The starting design is a 67-residue minibinder that rests mainly on its second helix, which lies across strands and loops of its target, a surface-adhesin protein E-like domain-containing protein from Pseudomonadota. All structures and changes in binding here come from computation, not measurement.

Target: MTRNKATVFLIYSALTAIVASGASATGDGEGEWRKYSQELNGDVYFFDTSRVERVENLHRVWSRIRYKTSVMGASSYQSLLEIDCSERTERILQNTFFSDKHWKNPAMNTDMTEKPKRQIPQDSATERLSGILCDQ

Starting design: MLEKLKKSIKKKFKEAGYGPKDAYLQAEAYQFALYYENQDEIVEVKVRNLLVKANLETGEVISVKKI

Predicted structure:
């Protein structure tokens, strides 16, 4: 246990933190995906913290799902969600299914059809997301 | 019930002229039928230029129509 171990960690941590300064200035935060739900079936949900639009009680946010087991050939999914914090509703504004688990290969062109809104179900992934977004 | 809904989607899509090569349209129909299951027993969901009508109490797709 030499005198340099703690110093080396501090230097790495500081340098790593300072590197983040370049990311904040450009829009590199567009892909800052934060997990907001882990379902019992193994599906994992993420939202992009860098692209949250807010107008009054409405939030528009990009959401992603990594499927544990494919859904009819789709291995991942991305959607633009609109969450109304006042009415506690959600709707899908557009969505894309992907054939891979990394959102790289769209299986079809993006569906631009807005879906009707619904009440956010209790104990749902969207309820957890709304708790994060609506507390701001 | 989920497997029944998947089989019914495949069957009704086939009857409307869509087969295994259209699996991702079926995935979209499945995902969105379940998304709206708590509004009514019978839901109509728009999937691209298709209107999919399903009974979510029974897991049966009623129709798939071009619009």
């Amino acid at each position: 246990m030499t005198r340099n171990k703690a110093t080396v960690f501090l230097i790495y941590s500081a340098l790593t933190a300072i590197v983040a300064s370049g990311a904040s200035a450009t829009g590199d935060g567009e892909g800052e995906w934060r997990k907001y739900s882990q379902e019992l079936n193994g599906d994992v949900y993420f939202f992009d913290t860098s692209r949250v639009e807010r107008v009054e009680n409405l939030h528009r946010v990009w959401s992603r799902i990594r499927y544990k087991t494919s859904v009819m050939g789709a291995s991942s999914y991305q959607s633009l969600l609109e969450i109304d914090c006042s009415e506690r509703t959600e709707r899908i504004l557009q969505n894309t299914f992907f054939s891979d688990k990394h959102w790289k290969n769209p299986a079809m062109n993006t569906d631009m059809t807005e879906k009707p809104k619904r009440q956010i179900p209790q104990d749902s992934a969207t309820e957890r997301l709304s708790g994060i977004l609506c507390d701001q | 019930m989920l497997e029944k809904l998947k089989k019914s989607i495949k069957k009704k899509f086939k009857e409307a002229g869509y087969g295994p090569k259209d699996a991702y349209l079926q995935a979209e129909a499945y995902q969105f039928a379940l998304y709206y299951e708590n509004q009514d027993e019978i839901v109509e969901v728009k999937v691209r230029n298709l209107l999919v009508k399903a009974n979510l109490e029974t897991g049966e797709v009623i129709s798939v129509k071009k619009i």

One end of that helix joins the first helix around the target's Val71 and Met72. Its middle covers target Phe97, and its far end reaches target Arg118. Each design is made from the reference, the best design so far, and compared with it. The starting design is the first reference, and all replacements are in the binder.

What does Lys10Ala do to a first-helix lysine that lies against target Met72?

Prediction: It is expected to hurt binding greatly. The design cannot be placed reliably on the target, so its contacts are unknown. Lysine's long carbon chain may give the methionine cover that alanine cannot.

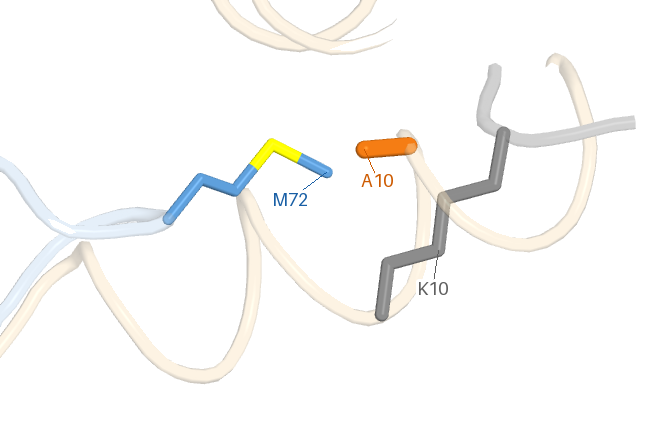
Lys10Ala overlaid on the reference pose near target Met72, with the old side chain gray, the new one orange and target residues blue. The close-ups each come from a single predicted structure, whose polar contacts are dashed; the text goes by what most predictions agree on, which may be fewer bonds.

What about Asn38Tyr, in a loop where the asparagine only grazes target Pro121?

Prediction: This is expected to hurt badly, and no dependable binding arrangement emerges. So faint an original contact does not explain the loss, though the loop may accommodate a ring poorly.

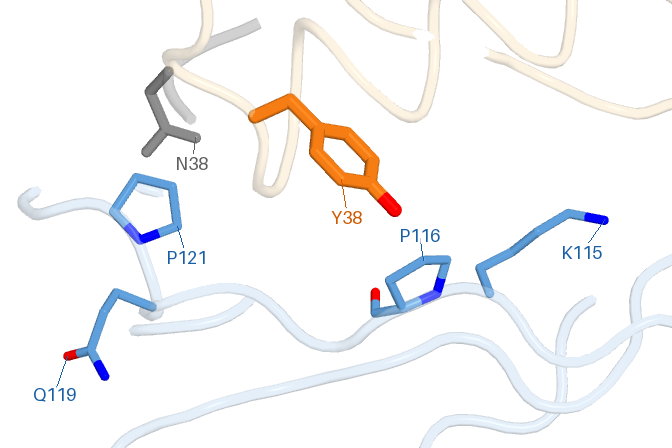
Asn38Tyr overlaid on the reference pose, with target Lys115, Pro116, Gln119 and Pro121.

Binder Glu28 touches target Phe97 and sits close to the like charge of target Asp111. How does Glu28Asn fare?

Prediction: The replacement is expected to hurt greatly, leaving the binder's placement uncertain. Any relief from repulsion may be outweighed by the shorter side chain's poorer reach toward Phe97.

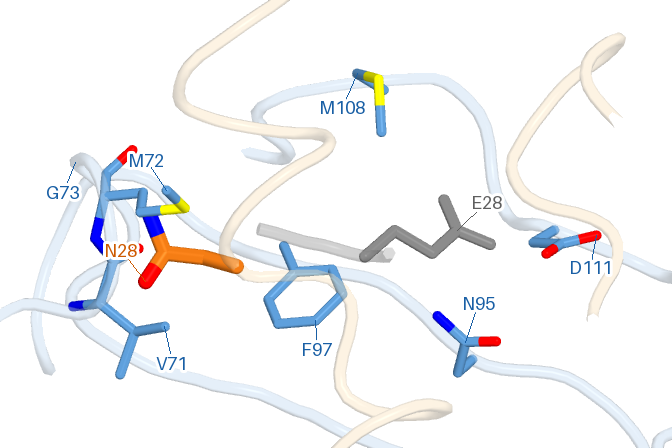
Glu28Asn overlaid on the reference pose, with target residues including Asn95, Phe97 and Asp111.

Binder Tyr35 lies against target Glu90, Ile92 and Arg118 and hydrogen-bonds to the Glu90 backbone. What follows from Tyr35Trp?

Prediction: Binding is expected to stay about the same, so the reference stands. Tryptophan gives up that hydrogen bond but keeps those neighbors and adds target Arg91, perhaps an even trade.

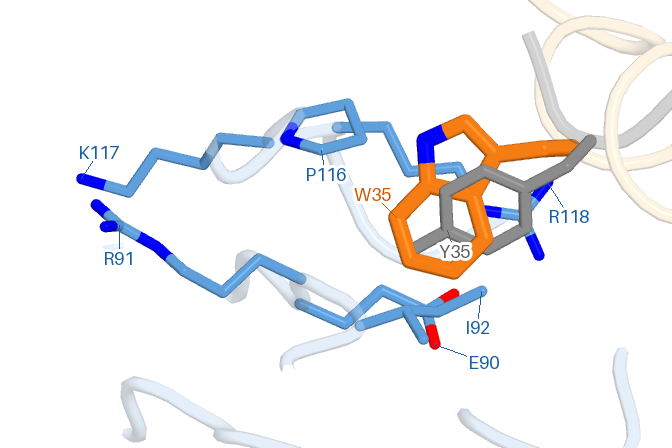
Tyr35Trp beside target Glu90, Arg91, Ile92 and Arg118.

What if Lys10Tyr puts a ring where the lysine meets target Met72?

Prediction: It is expected to hurt severely, with no trustworthy model of the complex. Since a small residue and an aromatic one both lose, lysine's flexible reach or its charge may be what counts.

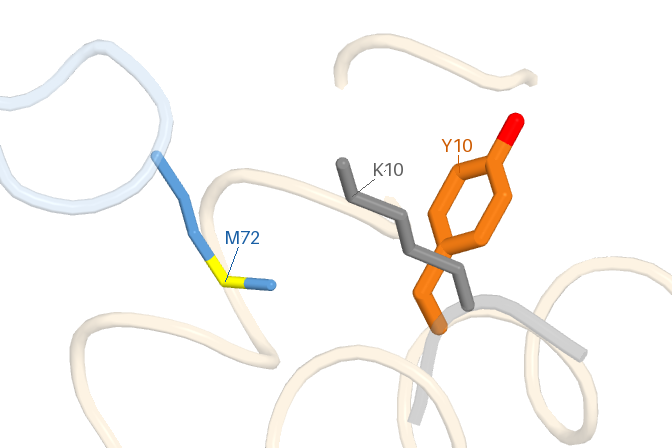
Lys10Tyr overlaid on the reference pose near target Met72.

How does Tyr35His do, replacing the tyrosine that meets target Glu90, Ile92 and Arg118?

Prediction: Histidine is expected to hurt. Its contacts cannot be assigned with confidence, but it may surrender tyrosine's interactions without supplying useful ones of its own.

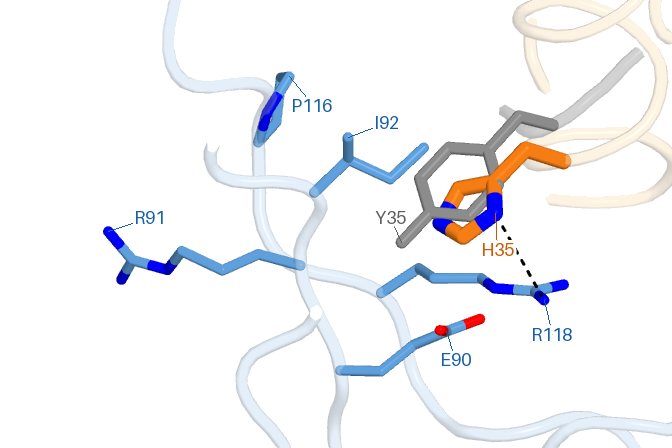
Tyr35His with target Glu90, Ile92 and Arg118.

Binder Ala23 just brushes target Met72, and binder Leu34 hardly reaches target Arg118. What comes of Ala23Arg + Leu34Lys?

Prediction: Together they are expected to help, and this design becomes the reference. Arg23 settles against Met72, while Lys34 forms a salt bridge with target Glu39 and a hydrogen bond to target Tyr45. Binder Lys6 also gains a bond to the backbone of target Ser70. A positive charge plausibly suits the acidic patch, but neither replacement is tested alone, so the credit cannot be divided.

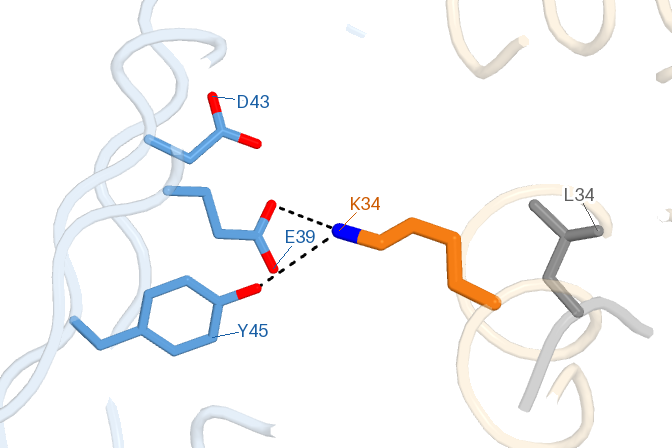
Leu34Lys with target Glu39, Asp43 and Tyr45.

What happens with Tyr30Val, where the tyrosine leans on target Val71?

Prediction: The change is expected to hurt. Valine touches both Val71 and Met72 on the target, but binder Lys34 loses its bond to target Tyr45, and binder Tyr36 leaves target Arg118. The larger ring may help seat the helix for those contacts.

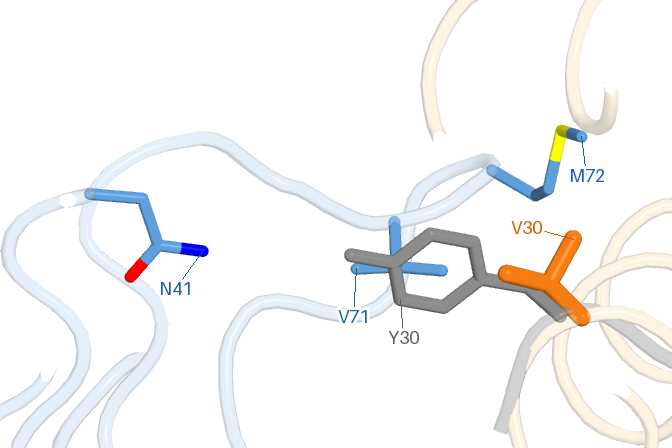
Tyr30Val with target Asn41, Val71 and Met72.

Binder Ala27 nestles among target Val71, Met72 and Phe97. What is the effect of Ala27Ile?

Prediction: Isoleucine is expected to hurt. It adds target Ala74 to those neighbors, yet binder Lys6, Ile9 and Tyr24 lose contacts nearby. Extra bulk probably wedges this closely fitting region apart.

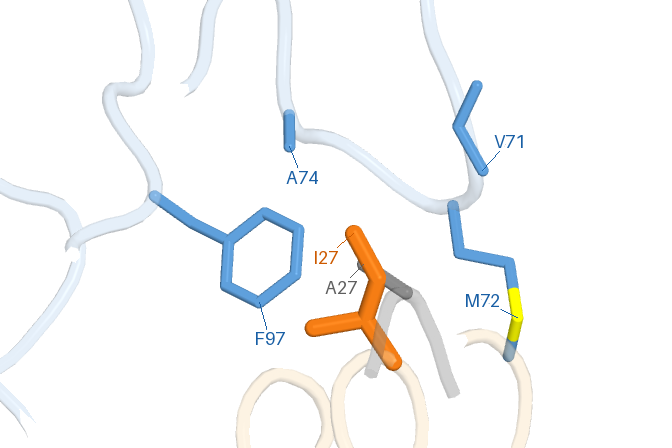
Ala27Ile among target Val71, Met72, Ala74 and Phe97.

Binder Tyr24 hydrogen-bonds to the backbone of target Gly73 and lies against target Ala74, Phe97, Ala107 and Met108. What does removing its hydroxyl with Tyr24Phe do?

Prediction: It is expected to help greatly, and Phe24 joins Arg23 and Lys34 in the reference. The ring lets go of Gly73 but keeps its other neighbors. They are nonpolar, so burying a hydroxyl among them may cost more than its hydrogen bond repays.

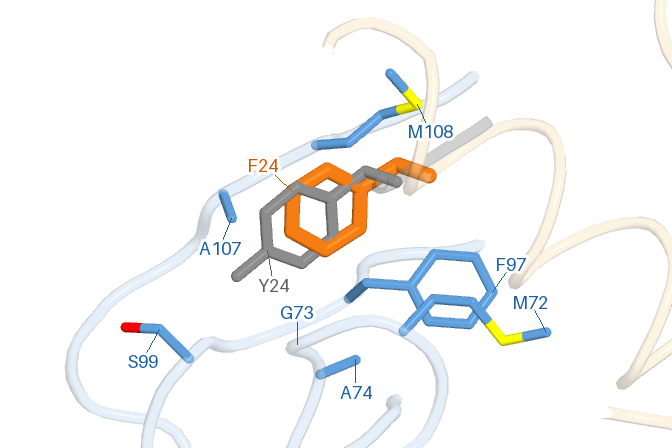
Tyr24Phe with target Gly73, Ala74, Phe97, Ala107 and Met108.

What about Ala16Lys, at a first-helix position with no lasting target contact?

Prediction: This design is expected to hurt binding sharply. Lysine makes no lasting contact either, and binder Lys6 loses its bond to target Ser70. The contacts do not account for so large an effect.

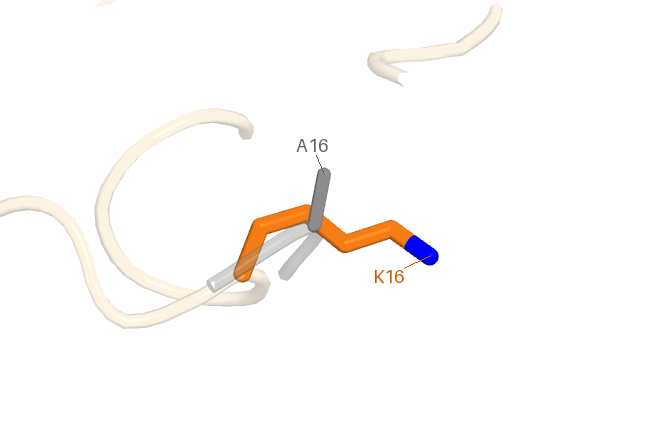
Ala16Lys, with no target residue near enough to draw.

In the reference, binder Gln39 touches target Pro121 and hydrogen-bonds to the backbone of target Gln122. How does Gln39Phe fare?

Prediction: It is expected to hurt greatly. Phenylalanine finds no steady partner, and the bond from binder Lys6 to target Ser70 disappears. The ring cannot replace glutamine's hydrogen bond, which likely tethers this loop.

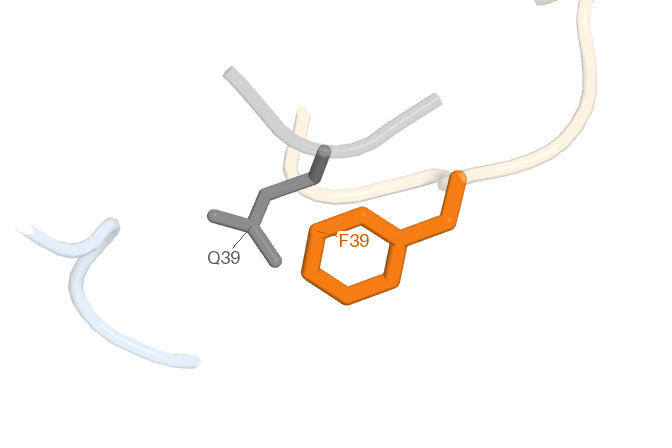
Gln39Phe, with the old binder overlaid on the new pose and no target residue near enough to draw.

Binder Gln31 hydrogen-bonds to target Tyr67 and rests against target Tyr77. What does Gln31Glu bring?

Prediction: Despite the similar shape, it is expected to hurt badly. Glutamate keeps the Tyr67 bond and touches target Phe97 instead of Tyr77, while binder Lys6 and Lys34 lose hydrogen bonds. A negative charge is probably costly to bury among these aromatic rings.

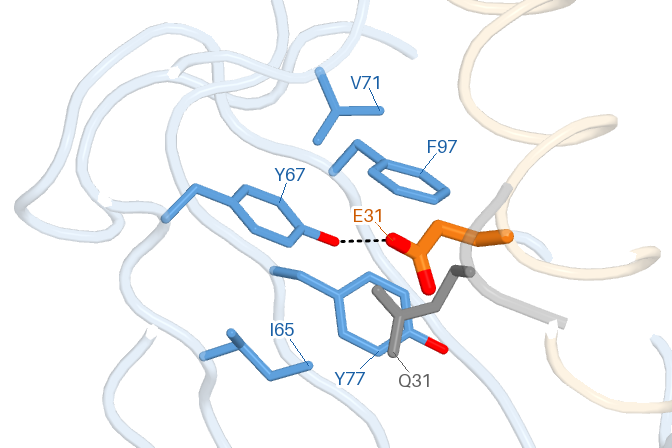
Gln31Glu with target Tyr67, Tyr77 and Phe97.

Binder Tyr35 now hydrogen-bonds to target Glu90 and touches target Arg118, Pro121 and Thr126. What does Tyr35Trp do in this setting?

Prediction: Here it is expected to hurt. Tryptophan lies against target Glu90, Arg91, Ile92 and Arg118, as before. It now forfeits Pro121 and Thr126 as well as a hydrogen bond, which may explain why a once neutral replacement carries a cost.

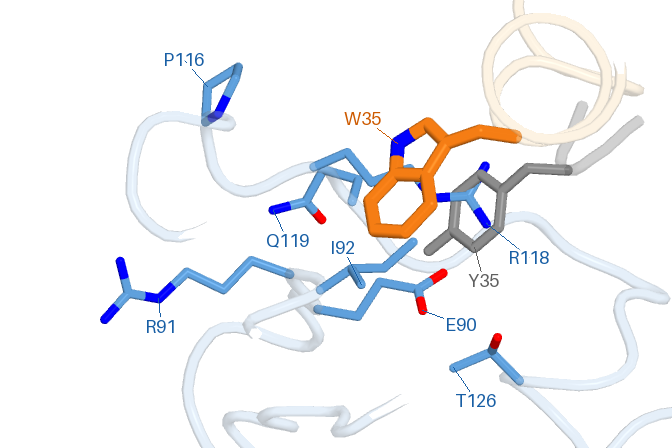
Tyr35Trp with target Glu90, Arg91, Ile92, Arg118 and Thr126.

Binder Gln39 holds target Pro121 and Gln122, while binder Arg48 skims target Met108 and Thr110. What results from Gln39Ser + Arg48Lys?

Prediction: The pair is expected to hurt. Ser39 scarcely reaches Pro121, and Lys48 has no persistent contact. Losing the Gln122 bond would fit the result for Gln39Phe, although either replacement could be responsible.

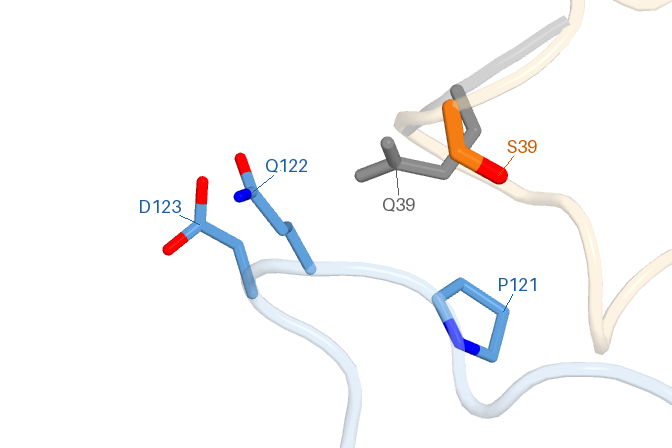
Gln39Ser with target Pro121, Gln122 and Asp123.

What if Tyr35Thr removes the ring that meets target Glu90, Arg118, Pro121 and Thr126?

Prediction: Threonine is expected to help, and it enters the reference. It rests against Arg118 and hydrogen-bonds to it. Elsewhere, binder Leu2 reaches target Asn41, and binder Arg23 bonds to the backbone of target Ala107. A compact polar residue may let the binder settle in a way that tyrosine, tryptophan and histidine do not.

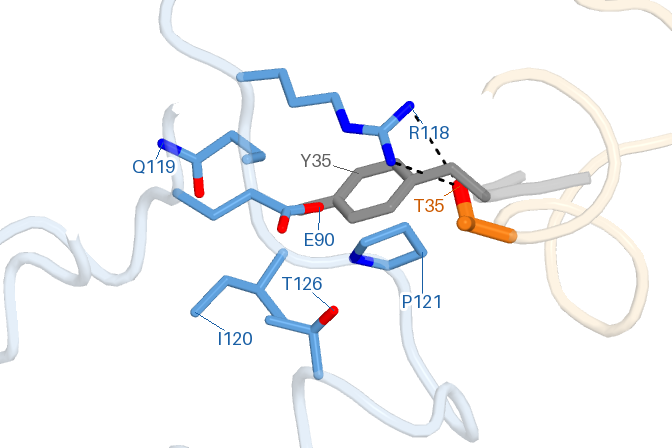
Tyr35Thr with target Glu90, Arg118, Pro121 and Thr126.

The best design overall carries Ala23Arg + Tyr24Phe + Leu34Lys + Tyr35Thr. It is predicted to bind far better than the starting design, and its interface is modelled with confidence.

Final design: MLEKLKKSIKKKFKEAGYGPKDRFLQAEAYQFAKTYENQDEIVEVKVRNLLVKANLETGEVISVKKI

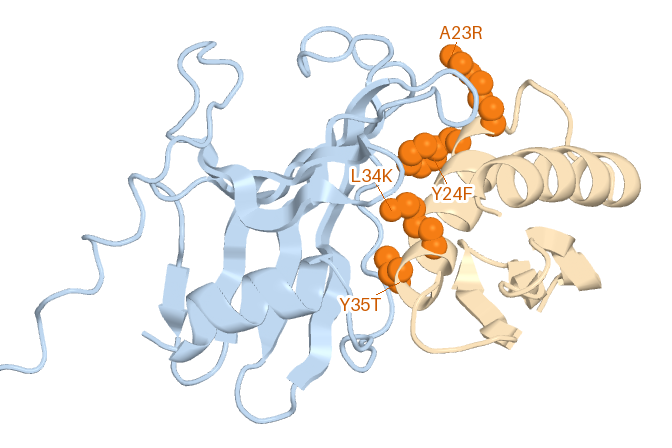
The whole final complex, with the target pale blue, the binder pale orange and the replaced side chains as orange spheres.

What does this target want from a binder?

The predictions favor a helix that fits closely over the target's nonpolar patch of Val71, Met72, Phe97 and Met108. On the binder, that means a ring without a hydroxyl at 24, a small residue at 27 and a large one, tyrosine, at 30. The long side chains of binder Lys10, Arg23 and Glu28 border the patch.

Farther along, they favor well-matched polar groups. Neutral Gln31 bonds to target Tyr67, compact Thr35 to target Arg118, and Gln39 to the backbone of target Gln122. Positive Lys34, supported only in combination with Arg23, bonds to target Tyr45 and pairs with target Asp43 in the final model.

They disfavor bulk at binder position 27, a negative charge at 31, alanine or tyrosine at 10, asparagine at 28, lysine at 16, and the aromatic replacements tried at loop positions 38 and 39.